One aspartate stood out on the target surface: a charged side chain on a helix, close to a greasy leucine and valine. It belonged to the thioredoxin domain of 5'-adenylylsulfate reductase-like 4 from Arabidopsis thaliana, and the binder facing it was a 119-residue nanobody. All structures and outcomes here were computed by a prediction model, not measured, and real binding may differ.

Target sequence: GVESDERPRFVAVTEGDERWLQIALDMIHKNKCDYVALLFYASWCPFSRSFRPSFDVISSLYSSIPHFAIKESSIKPSTLSKYGVHGFPTLLLLNSTMRARYRGTRMLDSLVAFYSDVTG

Starting nanobody: EVQLLESGGGEVQPGGSLRLSCAASGFTFSDSIMSWYRQAPGKQREWVSVILRSGKTFYAESVKGRFTISRDNAKNTLYLQMSSLRAEDTAVYYCAKLELSGTGLKYYWGQGTLVTVKP

In silico complex, binder last:
Amino acid sequence: GVESDERPRFVAVTEGDERWLQIALDMIHKNKCDYVALLFYASWCPFSRSFRPSFDVISSLYSSIPHFAIKESSIKPSTLSKYGVHGFPTLLLLNSTMRARYRGTRMLDSLVAFYSDVTG
Amino acid sequence: EVQLLESGGGEVQPGGSLRLSCAASGFTFSDSIMSWYRQAPGKQREWVSVILRSGKTFYAESVKGRFTISRDNAKNTLYLQMSSLRAEDTAVYYCAKLELSGTGLKYYWGQGTLVTVKP
């Protein structure tokens, strides 16, 4: 069992909304970072809940990438459509010219492979 | 039950090297995410390094280039090769198994092994 609540700094994720999405895009535009990671999630979705621990961990492993978790209820449907978000969870890695959608399993190793492929 | 037993700690001079080992049992080691943490006196436990099932490794900035994590799945053993040791590396080093579940992140800890870098 769990003997301690101590953990690494694996929670570098910002809970975001429409405003935080604009801040994330601005970070890329102003060359403050090369990529941002966006997780669109729904609290009622079991797949979103089971995915979240892997997203939390990878945020600490790729700490140079700002990570945002955006709840479906805090964002306009038109914005979801603009980013091609049609289901939950949806994970995107974005830079100034591209967005890459994660299509793999909820396993951490699969996420790491995705980040490595996208970011080089 | 998960059992983790660290060894290899001791006293070393600045600039020296040391190799820590962690003997693991009670789980399928090759399927595990394994990590090292350390705790200096009066400070919070801090992450040092992690090695994934695939063998991919990550390091805290303070140890990059000086420490190397590795695993031997045939021997159920996790290693930490430490080099260019500094006084600030003095700490109790803990082996950890990380378990990701739908309810969160769980840690299983060893007993720790003391590394002292003498001034």

Residues are numbered sequentially along each chain, not by an antibody scheme. At the start, the binder's CDR2 loop met that aspartate, Asp109, along with target Leu61, Tyr62 and Val112. CDR3 lay across target Pro53, Val57 and Leu108, while framework aromatics reached target Leu61 and the target's N-terminal stretch.

## Lys56Ile + Phe58Val

In CDR2, Lys56 rested against target Val112, and Phe58 against target Leu61, Tyr62 and Val112. The predicted change in binding for Lys56Ile + Phe58Val was a decrease from the starting design. The variant could not be placed on the target with confidence, so neither edit could be singled out as the cause.

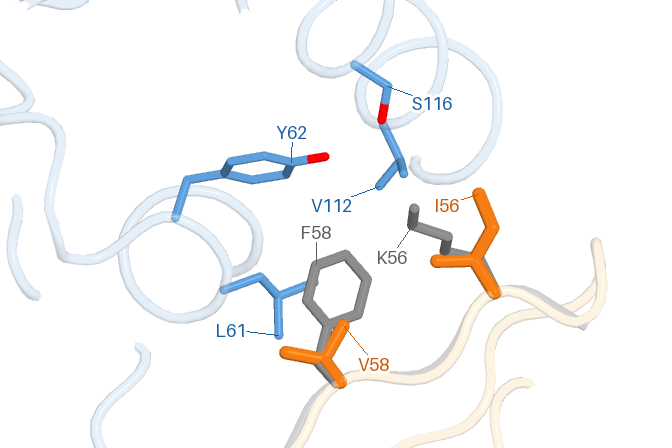
Lys56Ile + Phe58Val laid onto the earlier pose, with old side chains in gray, new ones in orange, and target Leu61, Tyr62, Val112 and Ser116 in blue. Throughout, dashed lines are the polar contacts of just the one model drawn; the text goes by what most predictions agree on, which may be fewer bonds.

## Gly104Tyr

Gly104, in CDR3, only grazed target Pro53. With Gly104Tyr, the predicted affinity fell, and no reliable pose emerged. The large ring may have been hard to accommodate, though there were no contacts to confirm it.

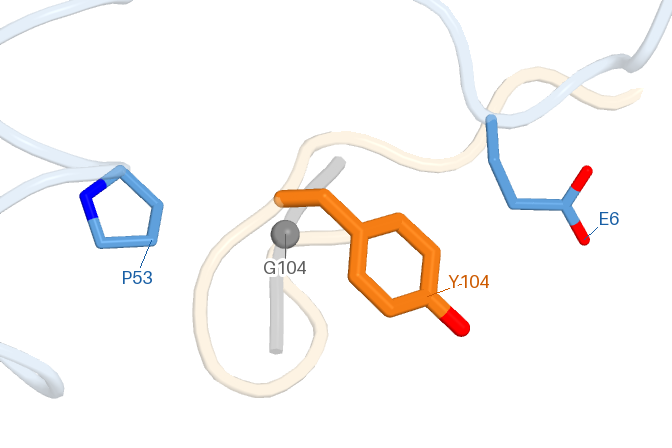
Gly104Tyr with target Glu6 and Pro53.

## Leu100Ala

Binder Leu100 lay against target Pro53 and Leu108. When Leu100Ala went into the binder, modelled affinity dropped and the pose became uncertain. Alanine's single methyl group was probably too short to span these two nonpolar residues.

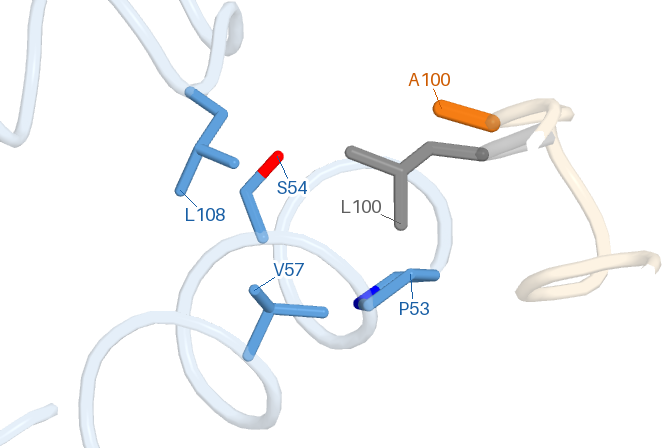
Leu100Ala laid onto the earlier pose, among target Pro53, Ser54, Val57 and Leu108.

## Arg53Asp

Arg53 of CDR2 brushed target Met107 and Asp109. The Arg53Asp variant was expected to bind less well than the starting design. It had no dependable pose, but trading a positive charge for a negative one near target Asp109 could have introduced repulsion.

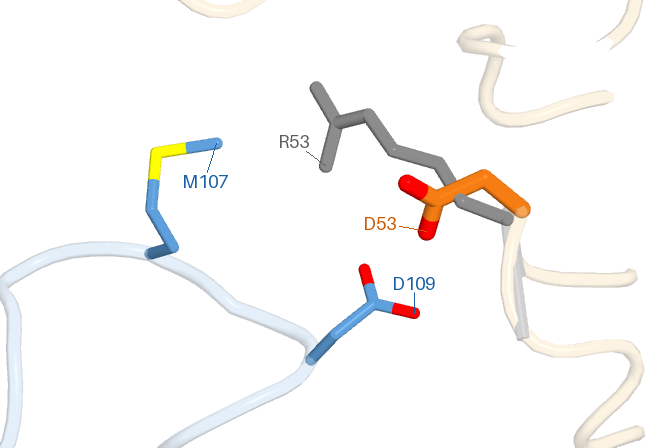
Arg53Asp laid onto the earlier pose, beside target Met107 and Asp109.

## Leu52Ile + Ser54Asp

Binder Leu52 touched target Val112, while binder Ser54 hydrogen-bonded to target Asp109, partly through the backbone. With Leu52Ile + Ser54Asp built in, the nanobody was predicted to be a looser partner. Its placement was unresolved. A carboxylate facing target Asp109 was a plausible liability, although the altered branching at position 52 may also have mattered.

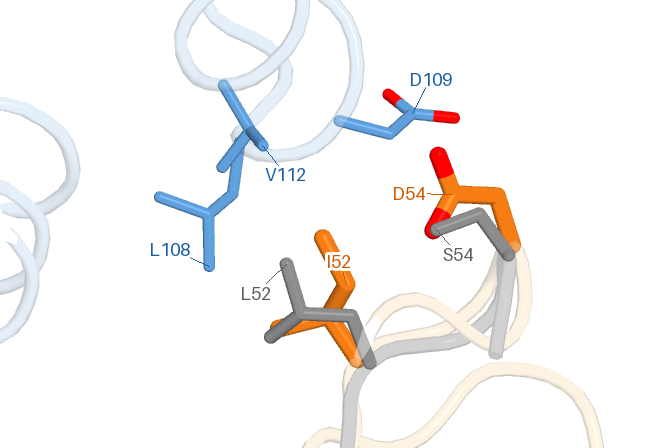
Leu52Ile + Ser54Asp with target Leu108, Asp109 and Val112.

## Leu52Tyr + Leu100Ile

These binder leucines covered neighbouring patches, Leu52 on target Val112 and Leu100 on target Pro53 and Leu108. For Leu52Tyr + Leu100Ile, the computed effect was weaker binding. Without a trustworthy pose, the bulky ring and the reshaped aliphatic side chain could not be judged separately.

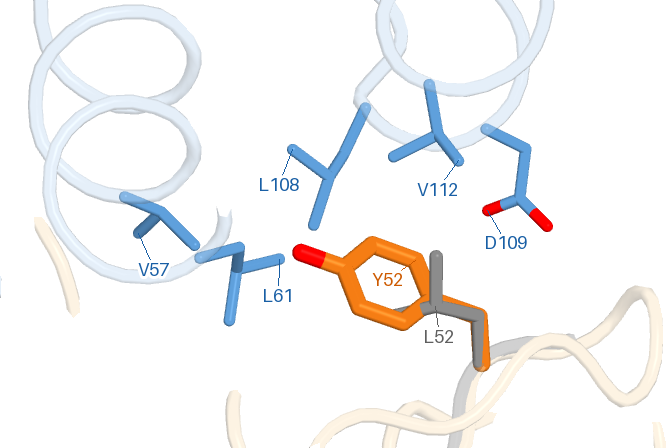
Leu52Tyr laid onto the earlier pose, near target Val57, Leu61, Leu108, Asp109 and Val112.

## Lys56Arg + Leu105Val

Binder Lys56 leaned on target Val112, and binder Leu105 on target Val57. With Lys56Arg + Leu105Val, predicted affinity rose, and this became the best design so far.

Arg56 kept the contact with target Val112 and added a hydrogen bond to target Ser116, while Val105 settled against target Pro53. Arginine's longer reach and valine's compact shape could each have helped, but the edits arrived together.

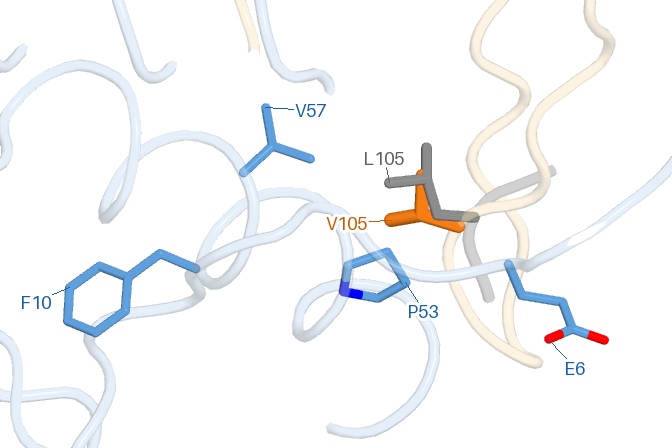
Leu105Val with target Glu6, Phe10, Pro53 and Val57.

## Ser101Thr

Ser101 in CDR3 made only glancing contact with target Pro53. When Ser101Thr was added, modelled affinity fell, and the edit was dropped. Threonine touched the same proline just as lightly, so the contacts did not explain the loss.

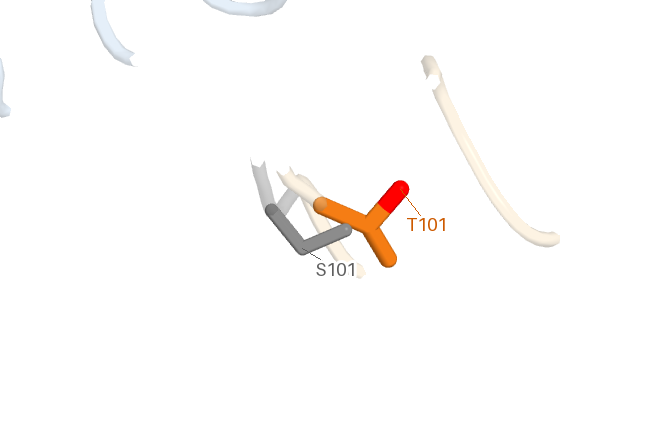
Ser101Thr, with no target residue near enough to be drawn.

## Gly102Asp

Binder Gly102 sat at the fringe of target Arg49 and Ser50. The Gly102Asp variant was expected to bind more tightly than the best design so far, and the edit was carried forward. Asp102 pressed against target Ser50. With target Arg49 and Arg106 nearby, its negative charge probably suited this corner of the site.

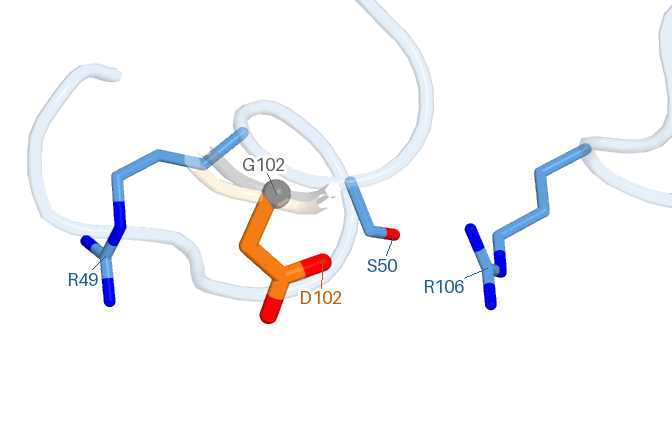
Gly102Asp with target Arg49, Ser50 and Arg106.

## Lys106Ile

Binder Lys106 lay against target Glu3 and formed a salt bridge with it. Set against the best design so far, Lys106Ile came out behind in predicted affinity. Isoleucine made no lasting contact with the target, suggesting that a useful charge pair had been lost with nothing in return.

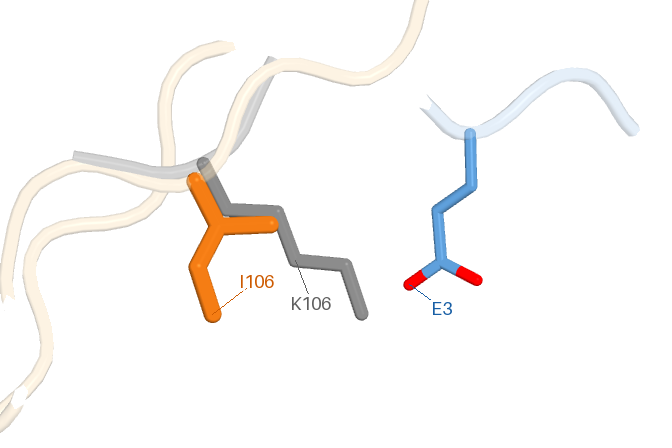
Lys106Ile with target Glu3.

## Val105Leu + Tyr107Asn

Binder Val105 touched target Pro53, and binder Tyr107 lay on target Arg7 and Pro8. Val105Leu + Tyr107Asn made the nanobody a looser partner in the prediction, and neither edit was kept.

Leu105 reached target Pro8, Pro53 and Val57, but Asn107 merely skimmed the target's N-terminal stretch. Elsewhere, binder Leu98 met target Val57, and binder Leu100 left target Ser54. Losing the broad aromatic face was a likely cost, though it was not isolated.

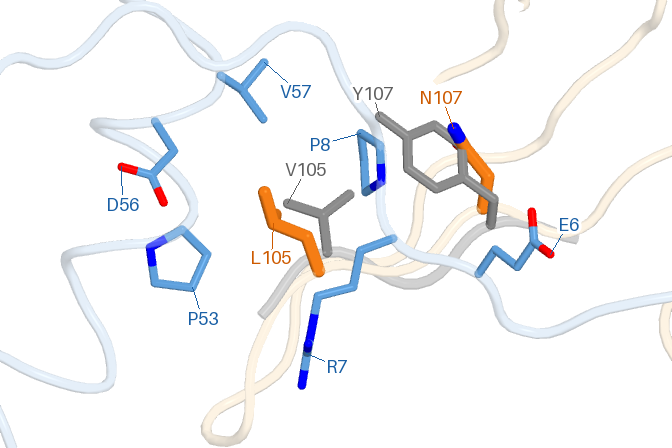
Val105Leu + Tyr107Asn with target residues including Arg7, Pro8, Pro53 and Val57.

## Phe58Val + Leu100Ile

Binder Phe58 still covered target Leu61, Tyr62 and Val112, while binder Leu100 now touched target Pro53 and Ser54. The predicted change for Phe58Val + Leu100Ile was a large increase in binding, and both edits joined the best design so far.

Val58 gave up target Leu61 but held its other partners, and Ile100 nestled among target Pro53, Val57 and Leu108. Framework Tyr37 and Arg45 gained contact with target Phe10, and binder Leu52 with target Leu108, although binder Ser54 lost its backbone hydrogen bond to target Asp109.

Such scattered changes suggested that the whole nanobody had seated itself differently. Each edit had earlier appeared in a losing pair, so its value may have been masked by its partner or depended on the edits adopted since.

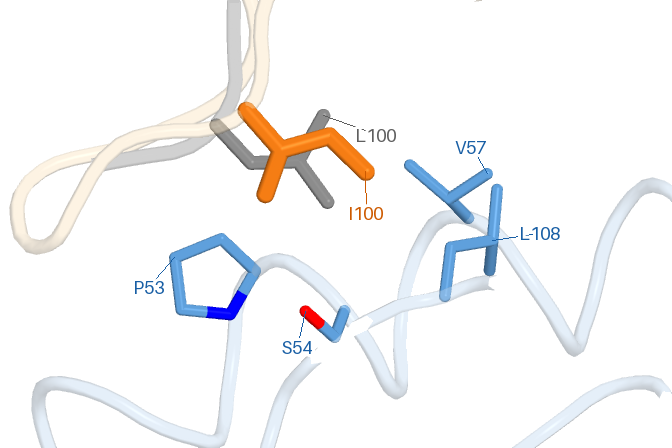
Leu100Ile with target Pro53, Ser54, Val57 and Leu108.

## Ser101Thr + Gly104Lys

Binder Ser101 and Gly104 both scarcely reached target Pro53. With Ser101Thr + Gly104Lys, predicted affinity stayed about where it was, and the pair was not adopted. Thr101 grazed target Ser50, Pro53 and Arg106, and Lys104 grazed target Pro53. These faint contacts left it unclear why threonine carried no evident penalty this time.

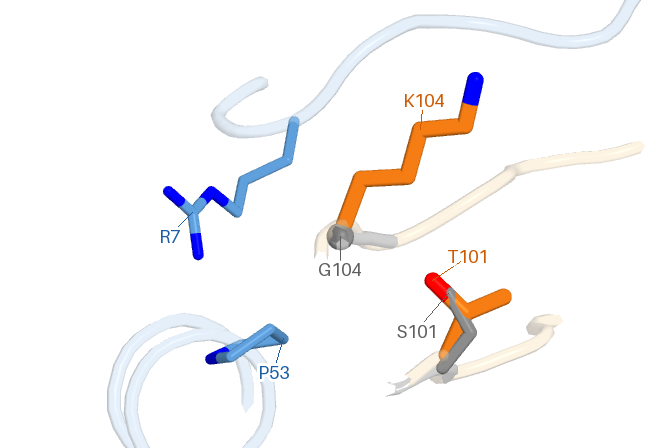
Ser101Thr + Gly104Lys with target Arg7 and Pro53.

## Leu52Ser + Ser54Tyr

Binder Leu52 now lay across target Leu108, Asp109 and Val112, and binder Ser54 hydrogen-bonded to that aspartate. When Leu52Ser + Ser54Tyr went in, modelled affinity fell sharply.

Ser52 formed its own hydrogen bond to target Asp109, Tyr54 simply rested against the same residue, and binder Arg45 lost target Phe10. The relocated hydrogen bond apparently could not make up for the missing hydrophobic cover, though either edit may have contributed.

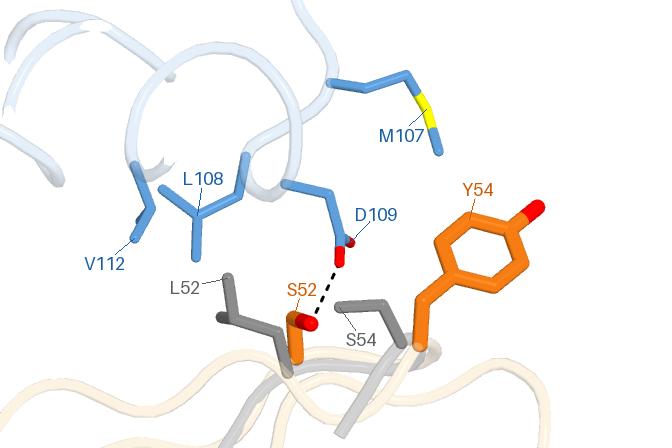
Leu52Ser + Ser54Tyr with target Met107, Leu108, Asp109 and Val112.

## Arg53Tyr + Tyr107Asn

Binder Arg53 lightly touched target Met107 and Asp109, while binder Tyr107 now sat on target Phe10. The Arg53Tyr + Tyr107Asn variant was expected to bind far less well than the best design so far.

Tyr53 leaned on target Asp109 and binder Leu98 picked up target Val57, but Asn107 only brushed target Ser4, Glu6 and Pro8. Binder Tyr37 and Arg45 also let go of target Phe10. Both variants carrying Tyr107Asn had lost ground, which pointed to a role for the ring without proving it.

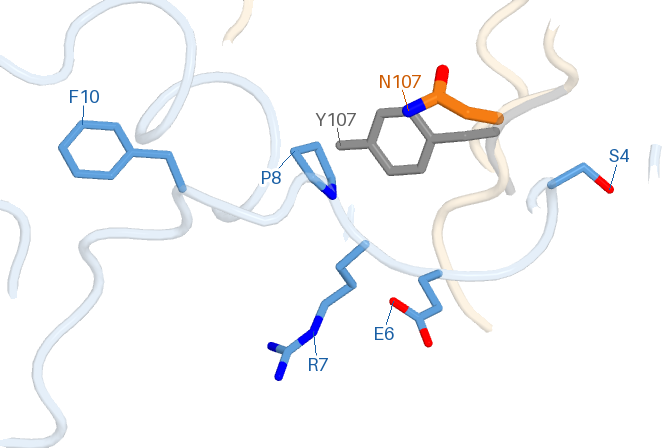
Tyr107Asn with target Ser4, Glu6, Arg7, Pro8 and Phe10.

## Ile100Leu + Val105Leu

Binder Ile100 and Val105 shared target Pro53 and Val57, with Ile100 also reaching target Leu108. In predicted affinity, Ile100Leu + Val105Leu came out behind the best design so far. Leu100 exchanged target Leu108 for target Ser54, and Leu105 kept only target Val57. Side chains that branch close to the backbone seemed, as a pair, to fit this helical surface better.

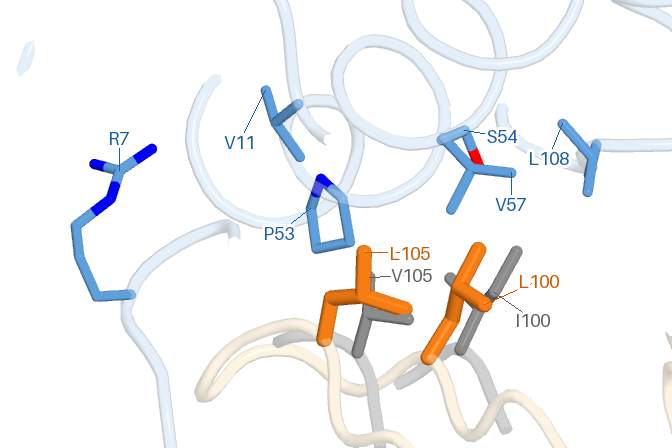
Ile100Leu + Val105Leu with target residues including Pro53, Ser54, Val57 and Leu108.

## Gly104Lys

Binder Gly104 remained at the edge of target Pro53. With Gly104Lys alone, the nanobody was predicted to be an essentially unchanged partner, and glycine stayed. Lysine hardly touched the proline either. Binder Ile100 gained target Ser54, while binder Asp102 lost a salt bridge to target Arg106, changes that may have been minor or offset each other.

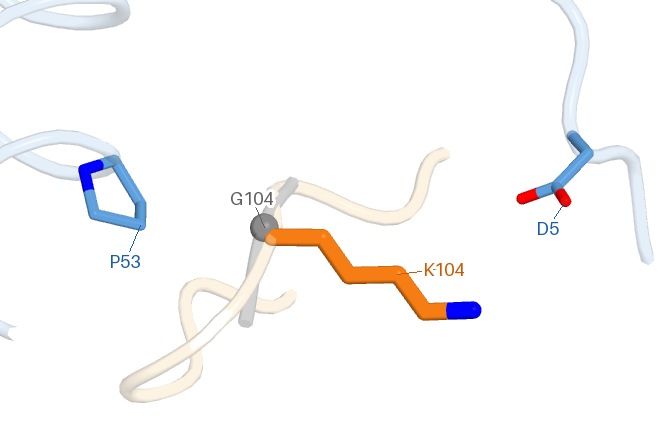
Gly104Lys with target Asp5 and Pro53.

## The final design and its lessons

The overall best design carried Lys56Arg + Phe58Val + Leu100Ile + Gly102Asp + Leu105Val. It was predicted to bind far better than the start, with a confidently modelled interface.

Final sequence: EVQLLESGGGEVQPGGSLRLSCAASGFTFSDSIMSWYRQAPGKQREWVSVILRSGRTVYAESVKGRFTISRDNAKNTLYLQMSSLRAEDTAVYYCAKLEISDTGVKYYWGQGTLVTVKP

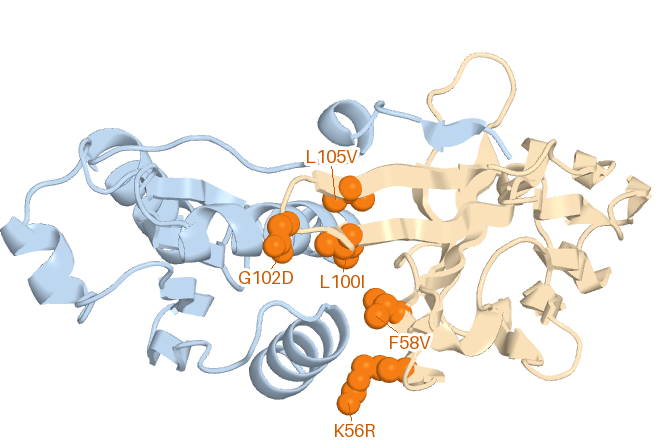
The whole final complex, with the target in pale blue, the binder in pale orange, and side chains that differ from the start as orange spheres.

The predictions favored a closely fitted hydrophobic centre. Binder Ile100 and Val105 covered target Pro53 and Val57, binder Leu52 and Val58 shared the patch formed by target Tyr62, Leu108 and Val112, and binder Trp47 and Val50 held target Leu61. Beside that centre, binder Tyr107 joined framework Tyr37, Arg45 and Trp109 around target Phe10.

At the rim, they favored complementary polar side chains on the binder: serine at 54 to hydrogen-bond with target Asp109, arginine at 56 along target Val112 and Ala113, and aspartate at 102 near target Arg106. Lysine was preferred to isoleucine at binder position 106, though its salt bridge was not among the final contacts.

They argued against acidic residues facing target Asp109, alanine at binder position 100, and tyrosine at 104, where lysine was tolerated. Variants replacing binder Leu52 or Tyr107 also fared worse, though always alongside another edit. On this target, predicted binding seemed to reward matching shape and charge more than added bulk.